A nanobody against a HotDog ACOT-type domain

A protein surface that mixes charged side chains with hydrocarbon poses two problems at once. A binder must cover the nonpolar parts closely enough to displace water, while leaving the charged groups either solvated or paired with suitable partners. Here that surface is formed by the helices, strands and loops of a HotDog ACOT-type domain-containing protein from Clostridiales bacterium 38-18, and the binder is a 120-residue nanobody. All structures and outcomes are computed, and experiments could tell a different story.

Target sequence: MLKTSRLIKSEDLNHHGTLFAGRMAEWFVEASFGAAAVAVKNPDQIVCLKVHGLEFRRPAKKGDLIELTAQIANHGRTSITVHCDAKSAISHEPYVSGFITFVNVDEMGNKQPHNLEISYETEELKRLNLEAKALK

Starting nanobody: QVQLQESGGGLVQPGGSLRLSCAASGSISSLNVMGWYRQTPGNQRELVATITSGGLKIYADSLKGRFTISRENAENTVYLQMNSLKPEDTAIYYCKYLKITSDFRFKSYWGQGTQVTVSS

Computed backbone of the complex, before any changes:
């Protein structure tokens, strides 16, 4: 599990006064990549295979404090699927959630086993694991 | 294209310190990872430390505590503070820039390397 926080500033806003969707997507990918990279202990071995979509539930505004929580929800032999959730650090209102699949690769870019040993034993992780397994 | 300029290598006695720096220029991305790898003759490059554009740090387990990575995002510059240097730290140190594009493609760029030599 990796948690990161972002304070929404004027430079992050679109012309409607809400957070740019592109900025949120960058933070989402960065947090998710970080969770995978920390698990394998080498960012060079991790490349993005698929973003399974971002579900935008609420706009974020100037002065909002957002907490992104990224955790591994599923894995195959070479793949790592991360769930990321962005919520208000104060009210816990959801802003964005989604899944990203990364692949562990060698120096030539070919898929290779990551050898992670991860169990999905908490109620939250069991739910996320089922959701991640249903992704196409 | 991203260009990398390393500096700060050299000769140092055991127990000494060095600070490496690496400045990135060209087609910089807001989402990136910068870091240091090292290589000795006959061996593959090994991770030393990395830092994401958001400040997440990853160190090789054997080096944690002696080396500190930091970055200055306004100047796209990464630093490696190396303390308590040992002869086994002698290597060529390479800067790496991992570019993550707005469509989330990953591209790697390497510096030419800077020599660090630890000997009495």
């Amino acid at each position: 599990m990796l948690k990161t926080s972002r304070l929404i500033k004027s430079e992050d806003l679109n012309h409607h006064g809400t957070l740019f969707a592109g900025r949120m997507a960058e933070w989402f990918v960065e947090a998710s990549f970080g969770a995978a990279a920390v698990a394998v202990k080498n960012p060079d071995q991790i490349v993005c295979l698929k973003v399974h979509g971002l579900e935008f539930r609420r706009p974020a505004k100037k002065g909002d404090l957002i907490e992104l929580t990224a955790q591994i929800a599923n894995h195959g032999r070479t793949s790592i699927t991360v769930h990321c959730d962005a919520k208000s650090a104060i009210s816990h209102e959801p802003y964005v959630s989604g899944f990203i699949t990364f692949v562990n690769v060698d120096e030539m870019g070919n898929k290779q086993p990551h050898n992670l040993e991860i169990s999905y034993e908490t109620e939250e992780l069991k739910r996320l694991n089922l959701e991640a397994k249903a992704l196409k | 294209q991203v260009q990398l300029q390393e500096s700060g290598g050299g000769l140092v006695q055991p127990g000494g310190s060095l600070r490496l720096s690496c400045a990135a220029s060209g087609s910089i991305s807001s989402l990136n990872v910068m870091g240091w790898y090292r290589q000795t003759p006959g061996n593959q490059r090994e991770l030393v430390a990395t830092i994401t554009s958001g400040g997440l740090k990853i160190y090789a387990d054997s080096l944690k505590g002696r080396f500190t990575i930091s970055r200055e995002n306004a100047e796209n510059t990464v630093y490696l503070q190396m303390n308590s240097l040992k002869p086994e730290d002698t290597a060529i140190y390479y800067c790496k820039y991992l570019k993550i594009t707005s469509d989330f493609r990953f591209k790697s760029y390497w510096g030419q390397g800077t020599q660090v030599t630890v000997s009495s």

Residues are numbered sequentially along each chain, without an antibody numbering scheme. The starting nanobody has no reliably modelled position on the target. It is the initial running best, and each design is made from, and compared with, the running best at that point.

The edit Leu56→Ile, in the binder's CDR2 loop, is predicted to bind far better. The complex now takes a definite arrangement, with Ile56 resting against the target's strand residues Leu2 and Thr4 and its helix residue Glu30. Leucine and isoleucine are isomers, so shape is the likely cause: isoleucine branches nearer the backbone and may fit better between strand and helix. This design becomes the running best.

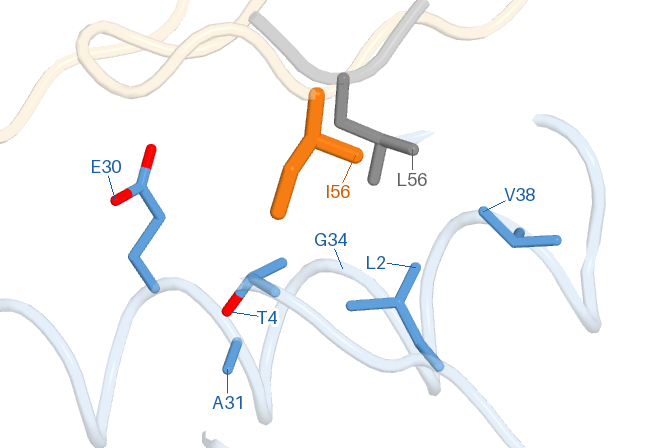
Leu56→Ile near target Leu2, Thr4, Glu30 and Gly34, with the old side chain gray, the new one orange and target residues blue. Dashes in these pictures mark polar contacts in a single prediction; the text counts only contacts that most of the models share.

Together, Ser30→His and Leu31→Lys in CDR1 come out far behind in the prediction. Ser30 had hydrogen-bonded to the target's Glu26, and Leu31 had lain along Glu26, Val29 and Glu30 on the same helix. With both replaced, the nanobody has no dependable placement. Lysine might seem suited to the glutamates, but it replaces a nonpolar contact with a charge, and either edit could be responsible.

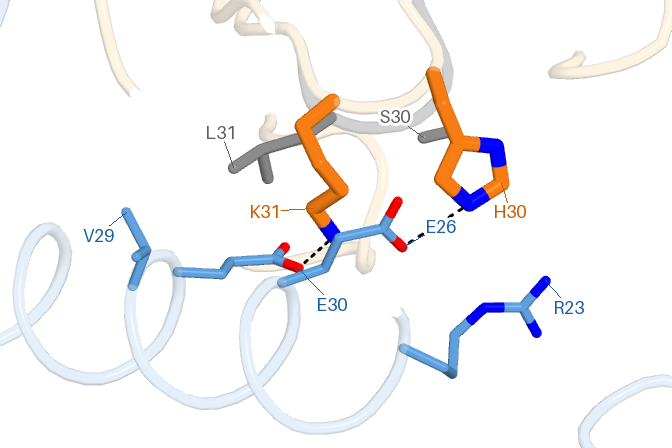
Ser30→His and Leu31→Lys beside target Arg23, Glu26, Val29 and Glu30.

On its own, Leu31→Arg is expected to hurt greatly. Leucine's contacts with the target helix give way to an uncertain complex. Glutamate has a hydrocarbon stem as well as a charged tip, and this position probably needs a compact group against those stems more than a long, positive side chain.

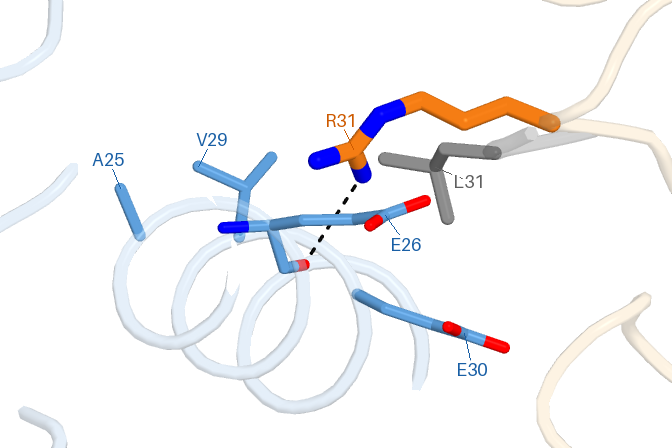
Leu31→Arg beside target Ala25, Glu26, Val29 and Glu30.

With Leu31→Val, the design comes out about level in the prediction. The shorter side chain keeps the target's Glu26 and Glu30 but no longer reaches Val29. Binder Ser30 switches its hydrogen bond from Glu26 to Arg23, binder Tyr37 and Gln44 gain bonds to target Asp44 and Glu107, and Ile56 leaves Glu30. These exchanges bring no clear gain, so Leu31 stays.

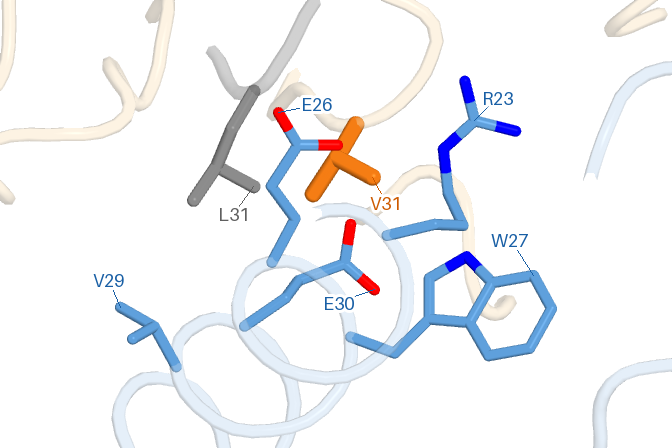
Leu31→Val with target Arg23, Glu26, Val29 and Glu30.

The design combining Thr50→Tyr in CDR2 with Phe106→Leu in CDR3 is predicted to bind far worse. Thr50 had touched the target's Pro43, while Phe106 had spread across Phe33, Ile46, Val47 and Cys48. No convincing arrangement remains. Crowding at the proline and loss of a broad aromatic face are both plausible causes.

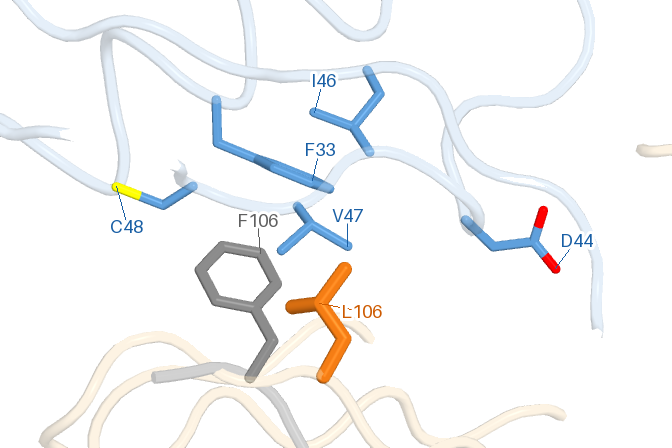
Phe106→Leu near target Phe33, Ile46, Val47 and Cys48.

Pairing Ser30→Val with Ile56→Tyr is expected to hurt badly, and the nanobody's position becomes unclear. Valine lacks the hydroxyl that bonded to the target's Glu26, and tyrosine brings a large ring to where isoleucine met Leu2, Thr4 and Glu30. The two effects cannot be separated here.

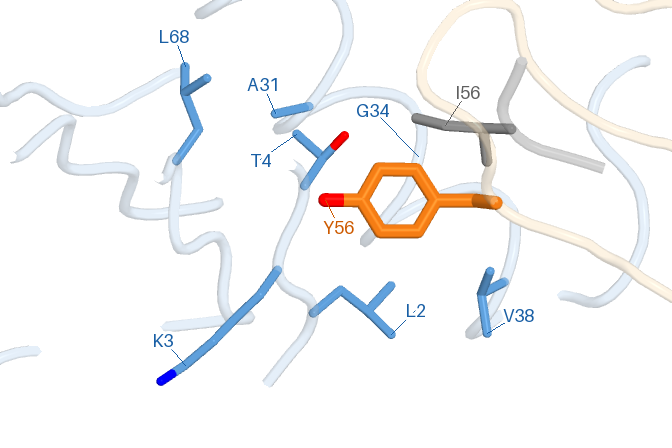
Ile56→Tyr among target Leu2, Thr4, Ala31, Gly34 and Val38.

Leu31→Tyr comes out far behind in the prediction, with no settled complex. The space that leucine fills beside the target's Glu26, Val29 and Glu30 may be too tight for a ring. That would fit the tolerance of valine and the poor showing of arginine.

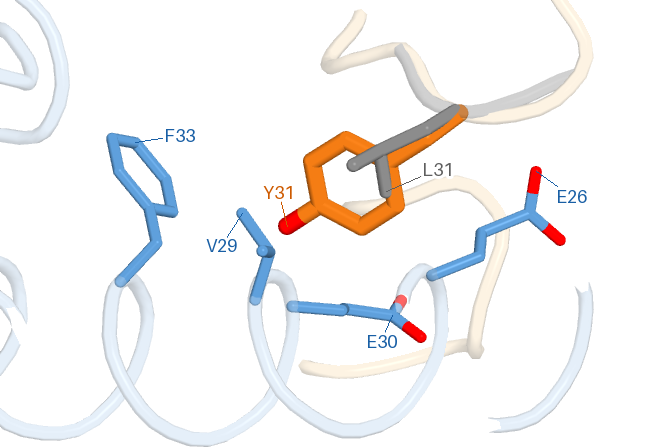
Leu31→Tyr laid onto the earlier design's pose, beside target Glu26, Val29, Glu30 and Phe33.

In CDR3, Leu98→Asn is predicted to bind much worse. Leu98 had leaned on the target's Phe33, and the new design cannot be placed with confidence. Asparagine has a similar outline, but its amide probably pays for leaving water without finding a good partner in the phenyl ring.

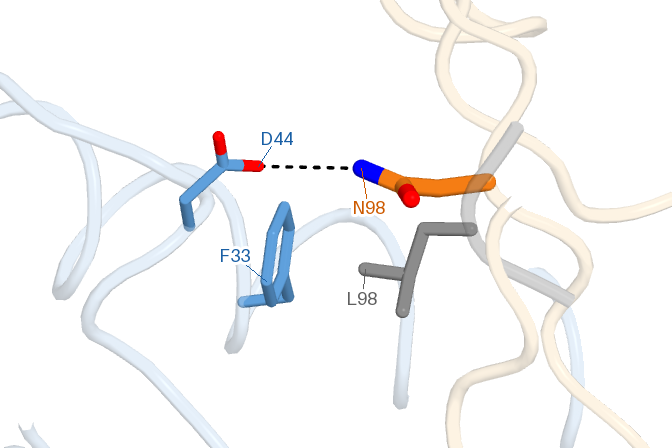
Leu98→Asn near target Phe33 and Asp44.

The CDR2 edit Ile58→Met is expected to hurt. Methionine retains isoleucine's contacts with the target's Ala37, Val38 and Pro43 and adds Lys41, while binder Tyr37 gains a hydrogen bond to Asp44. These contacts do not explain the decline, though ordering a more flexible side chain may carry a cost.

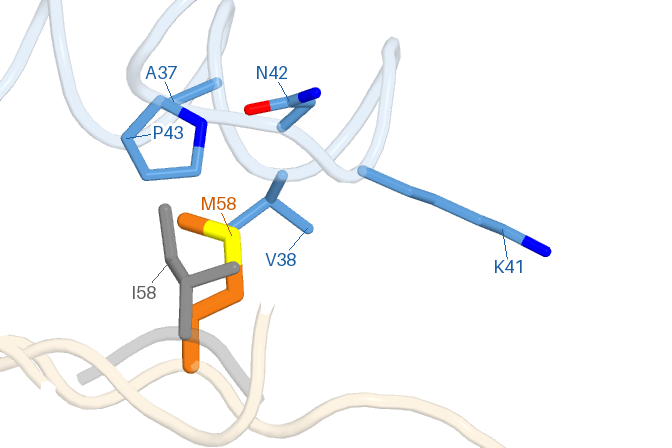
Ile58→Met with target Ala37, Val38, Lys41 and Pro43.

With Ile56→Val, the nanobody is predicted to bind far worse. Valine keeps the target's Leu2 and meets Gly34, but loses Thr4 and Glu30. Binder Thr52 also lets go of Glu30, and Leu47 of Pro43. New contacts from binder Val33 to Pro43, Tyr37 to Asp44 and Ser53 to Glu30 do not compensate. Since valine shares isoleucine's branching, this spot appears to need length as well as shape.

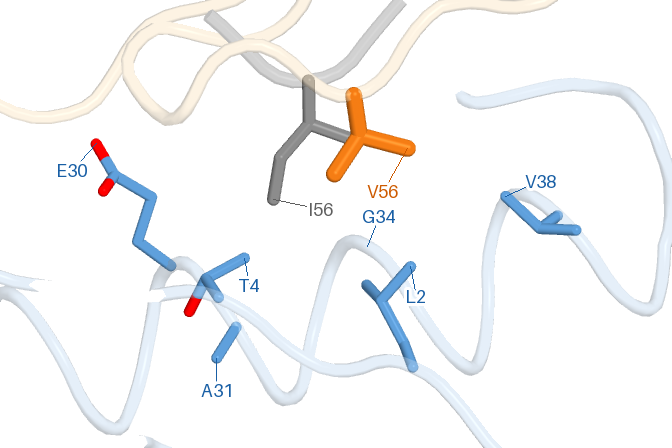
Ile56→Val near target Leu2, Thr4, Glu30 and Gly34.

Leu98→Ala comes out far behind in the prediction and leaves the complex undefined. Alanine is nonpolar but probably too short to cover the target's Phe33 as leucine does. Taken with asparagine, this suggests that both bulk and hydrocarbon character matter here.

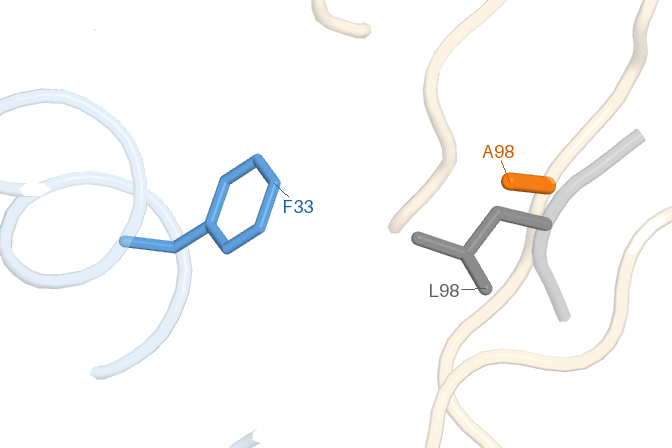
Leu98→Ala beside target Phe33.

Combining Thr52→Tyr in CDR2 with Phe104→Ile in CDR3 is expected to hurt greatly. Thr52 had both touched and hydrogen-bonded to the target's Glu30, and Phe104 had covered Ala25, Val29 and Val51. No trustworthy placement survives. Tyrosine holds its hydroxyl much farther out, and isoleucine offers less surface than phenylalanine, so either could be at fault.

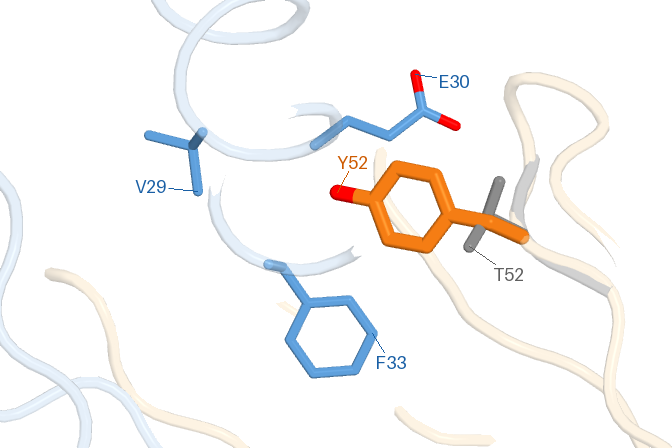
Thr52→Tyr laid onto the earlier design's pose, near target Val29, Glu30 and Phe33.

Phe104→Met alone is predicted to bind far worse, again without a well-defined complex. The target's Ala25, Val29 and Val51 form a nonpolar patch where helix meets strand. Methionine is also nonpolar, so the result suggests a need for the flat, rigid shape of the ring.

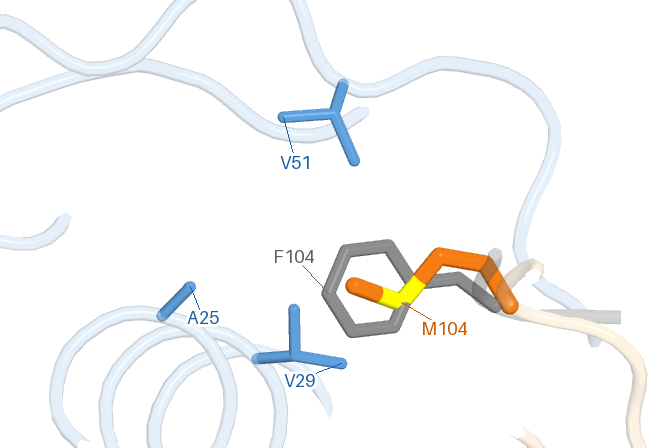
Phe104→Met with target Ala25, Val29 and Val51.

The pair Leu31→Ile and Phe104→Tyr comes out far behind in the prediction. Ile31 keeps the target's Glu26 and Glu30 but loses Val29, while Tyr104 keeps Val29 and Val51 but loses Ala25. Binder Leu98 parts from Phe33, Leu47 from Pro43 and Ile56 from Glu30, although Tyr37 bonds to Asp44 and Ser53 to Arg6 and Glu30. Because valine was tolerated at position 31, suspicion falls on tyrosine's hydroxyl in a nonpolar patch, but neither edit is tested alone.

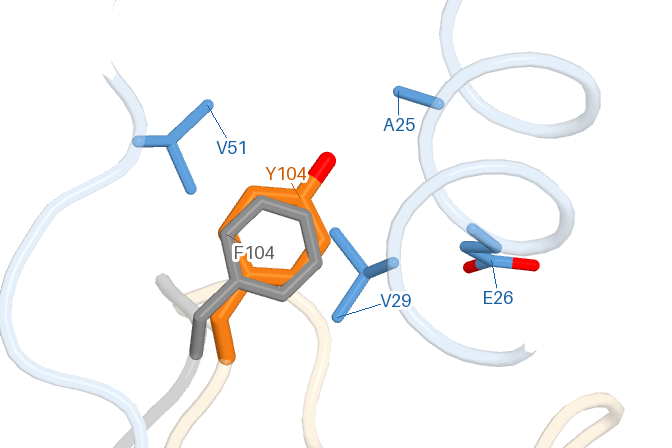
Phe104→Tyr near target Ala25, Glu26, Val29 and Val51.

Leu31→Val together with Ile100→Leu in CDR3 is expected to help. Ile100 had no persistent contact, whereas Leu100 reaches the target's Glu26, which Val31 also touches along with Glu30. Binder Ser30, Tyr37 and Ser53 gain hydrogen bonds to Arg23, Asp44 and Arg6, respectively. Val31 gives up Val29, and binder Val33, Leu47 and Ile56 lose Phe33, Pro43 and Glu30. Since Val31 alone was neutral, the gain probably comes from leucine's reach, at least in this combination. Both edits enter the running best.

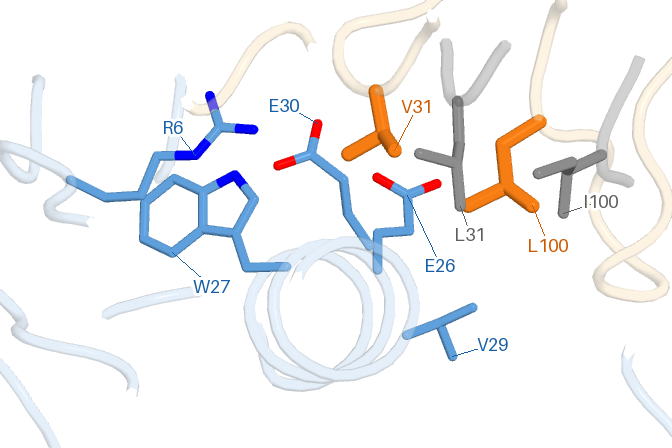
Leu31→Val and Ile100→Leu with target Arg6, Glu26, Val29 and Glu30.

Thr52→Lys is predicted to bind much worse. Threonine's close contact with the target's Glu30 is replaced by an uncertain arrangement. As with arginine at position 31, opposite charge is not enough, perhaps because the side chain is too long for the available space.

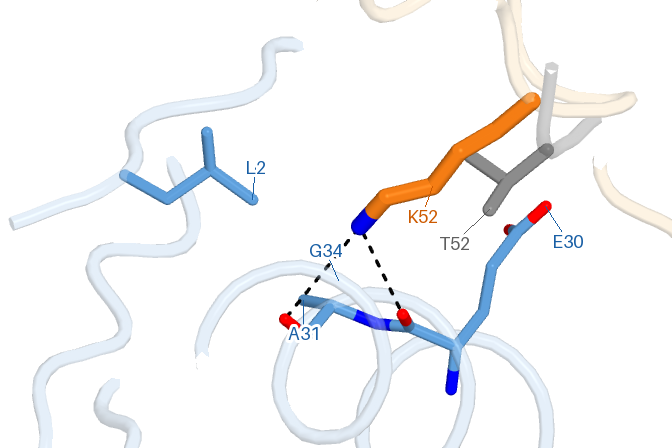
Thr52→Lys near target Leu2, Glu30, Ala31 and Gly34.

Phe106→Val is expected to hurt severely, leaving no reliable placement. In the running best, Phe106 lies against the target's Phe33. Valine probably cannot replace that meeting of aromatic rings, a reading consistent with the earlier design containing Leu106.

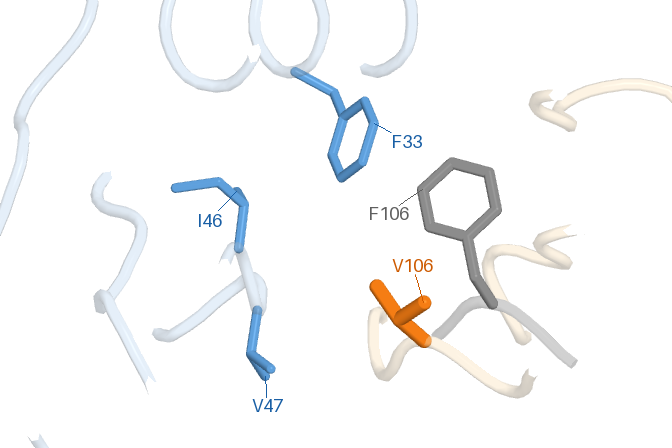
Phe106→Val beside target Phe33, Ile46 and Val47.

The CDR1 edit Ile28→Val comes out ahead in the prediction and is kept. Neither side chain touches the target consistently, so contacts offer no explanation. An indirect effect on the loop's shape is possible.

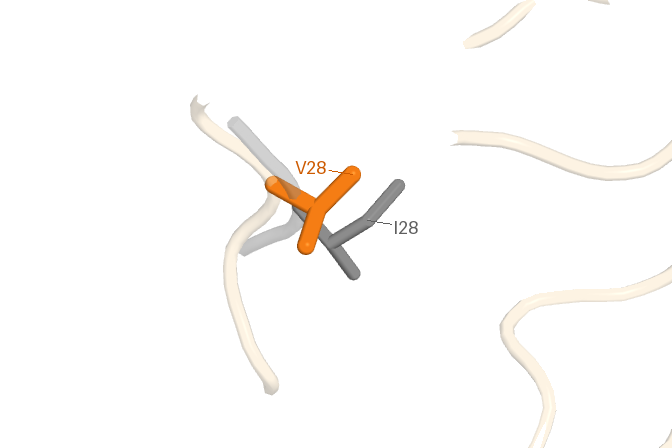
Ile28→Val, with no target residue close enough to be drawn.

This design is the best overall. It carries Ile28→Val, Leu31→Val, Leu56→Ile and Ile100→Leu, has a confidently modelled interface, and is predicted to bind far better than the start.

Final nanobody: QVQLQESGGGLVQPGGSLRLSCAASGSVSSVNVMGWYRQTPGNQRELVATITSGGIKIYADSLKGRFTISRENAENTVYLQMNSLKPEDTAIYYCKYLKLTSDFRFKSYWGQGTQVTVSS

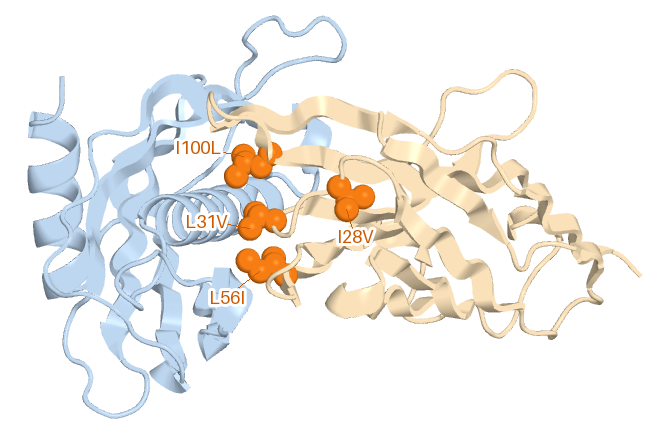
The final complex, with the target pale blue, the binder pale orange and side chains that differ from the start as orange spheres.

For this target, the predictions favor closely fitted nonpolar side chains. Binder position 56 does best with isoleucine against the target's Leu2, Thr4 and Gly34, and position 58 prefers isoleucine to methionine by Ala37, Val38, Lys41 and Pro43. Phenylalanine suits position 104, against Val29, Cys48 and Val51, and position 106, against Phe33. Leucine is favored at 98, although its contact with Phe33 is not evident in the final model. Beside the target's Glu26, the predictions favor valine or leucine at 31 and probably leucine at 100, with valine at 28 helping for unclear reasons.

Polar contacts complete the modelled interface. Binder Thr52, Ser53 and the Gly54 backbone hydrogen-bond to target Glu30, Ser53 also to Arg6, and Ser30 to Arg23. Binder Tyr37 and Lys96 pair with Asp44, Asp61 with Lys41, and Arg105 with the Cys48 backbone, though most of these pairings are not tested by edits. The predictions argue against long positive side chains at 31 or 52, a large ring at 31, smaller residues at 56, 98 or 106, and replacing the phenyl ring at 104. They also show that extra hydrogen bonds need not offset a poorer nonpolar fit.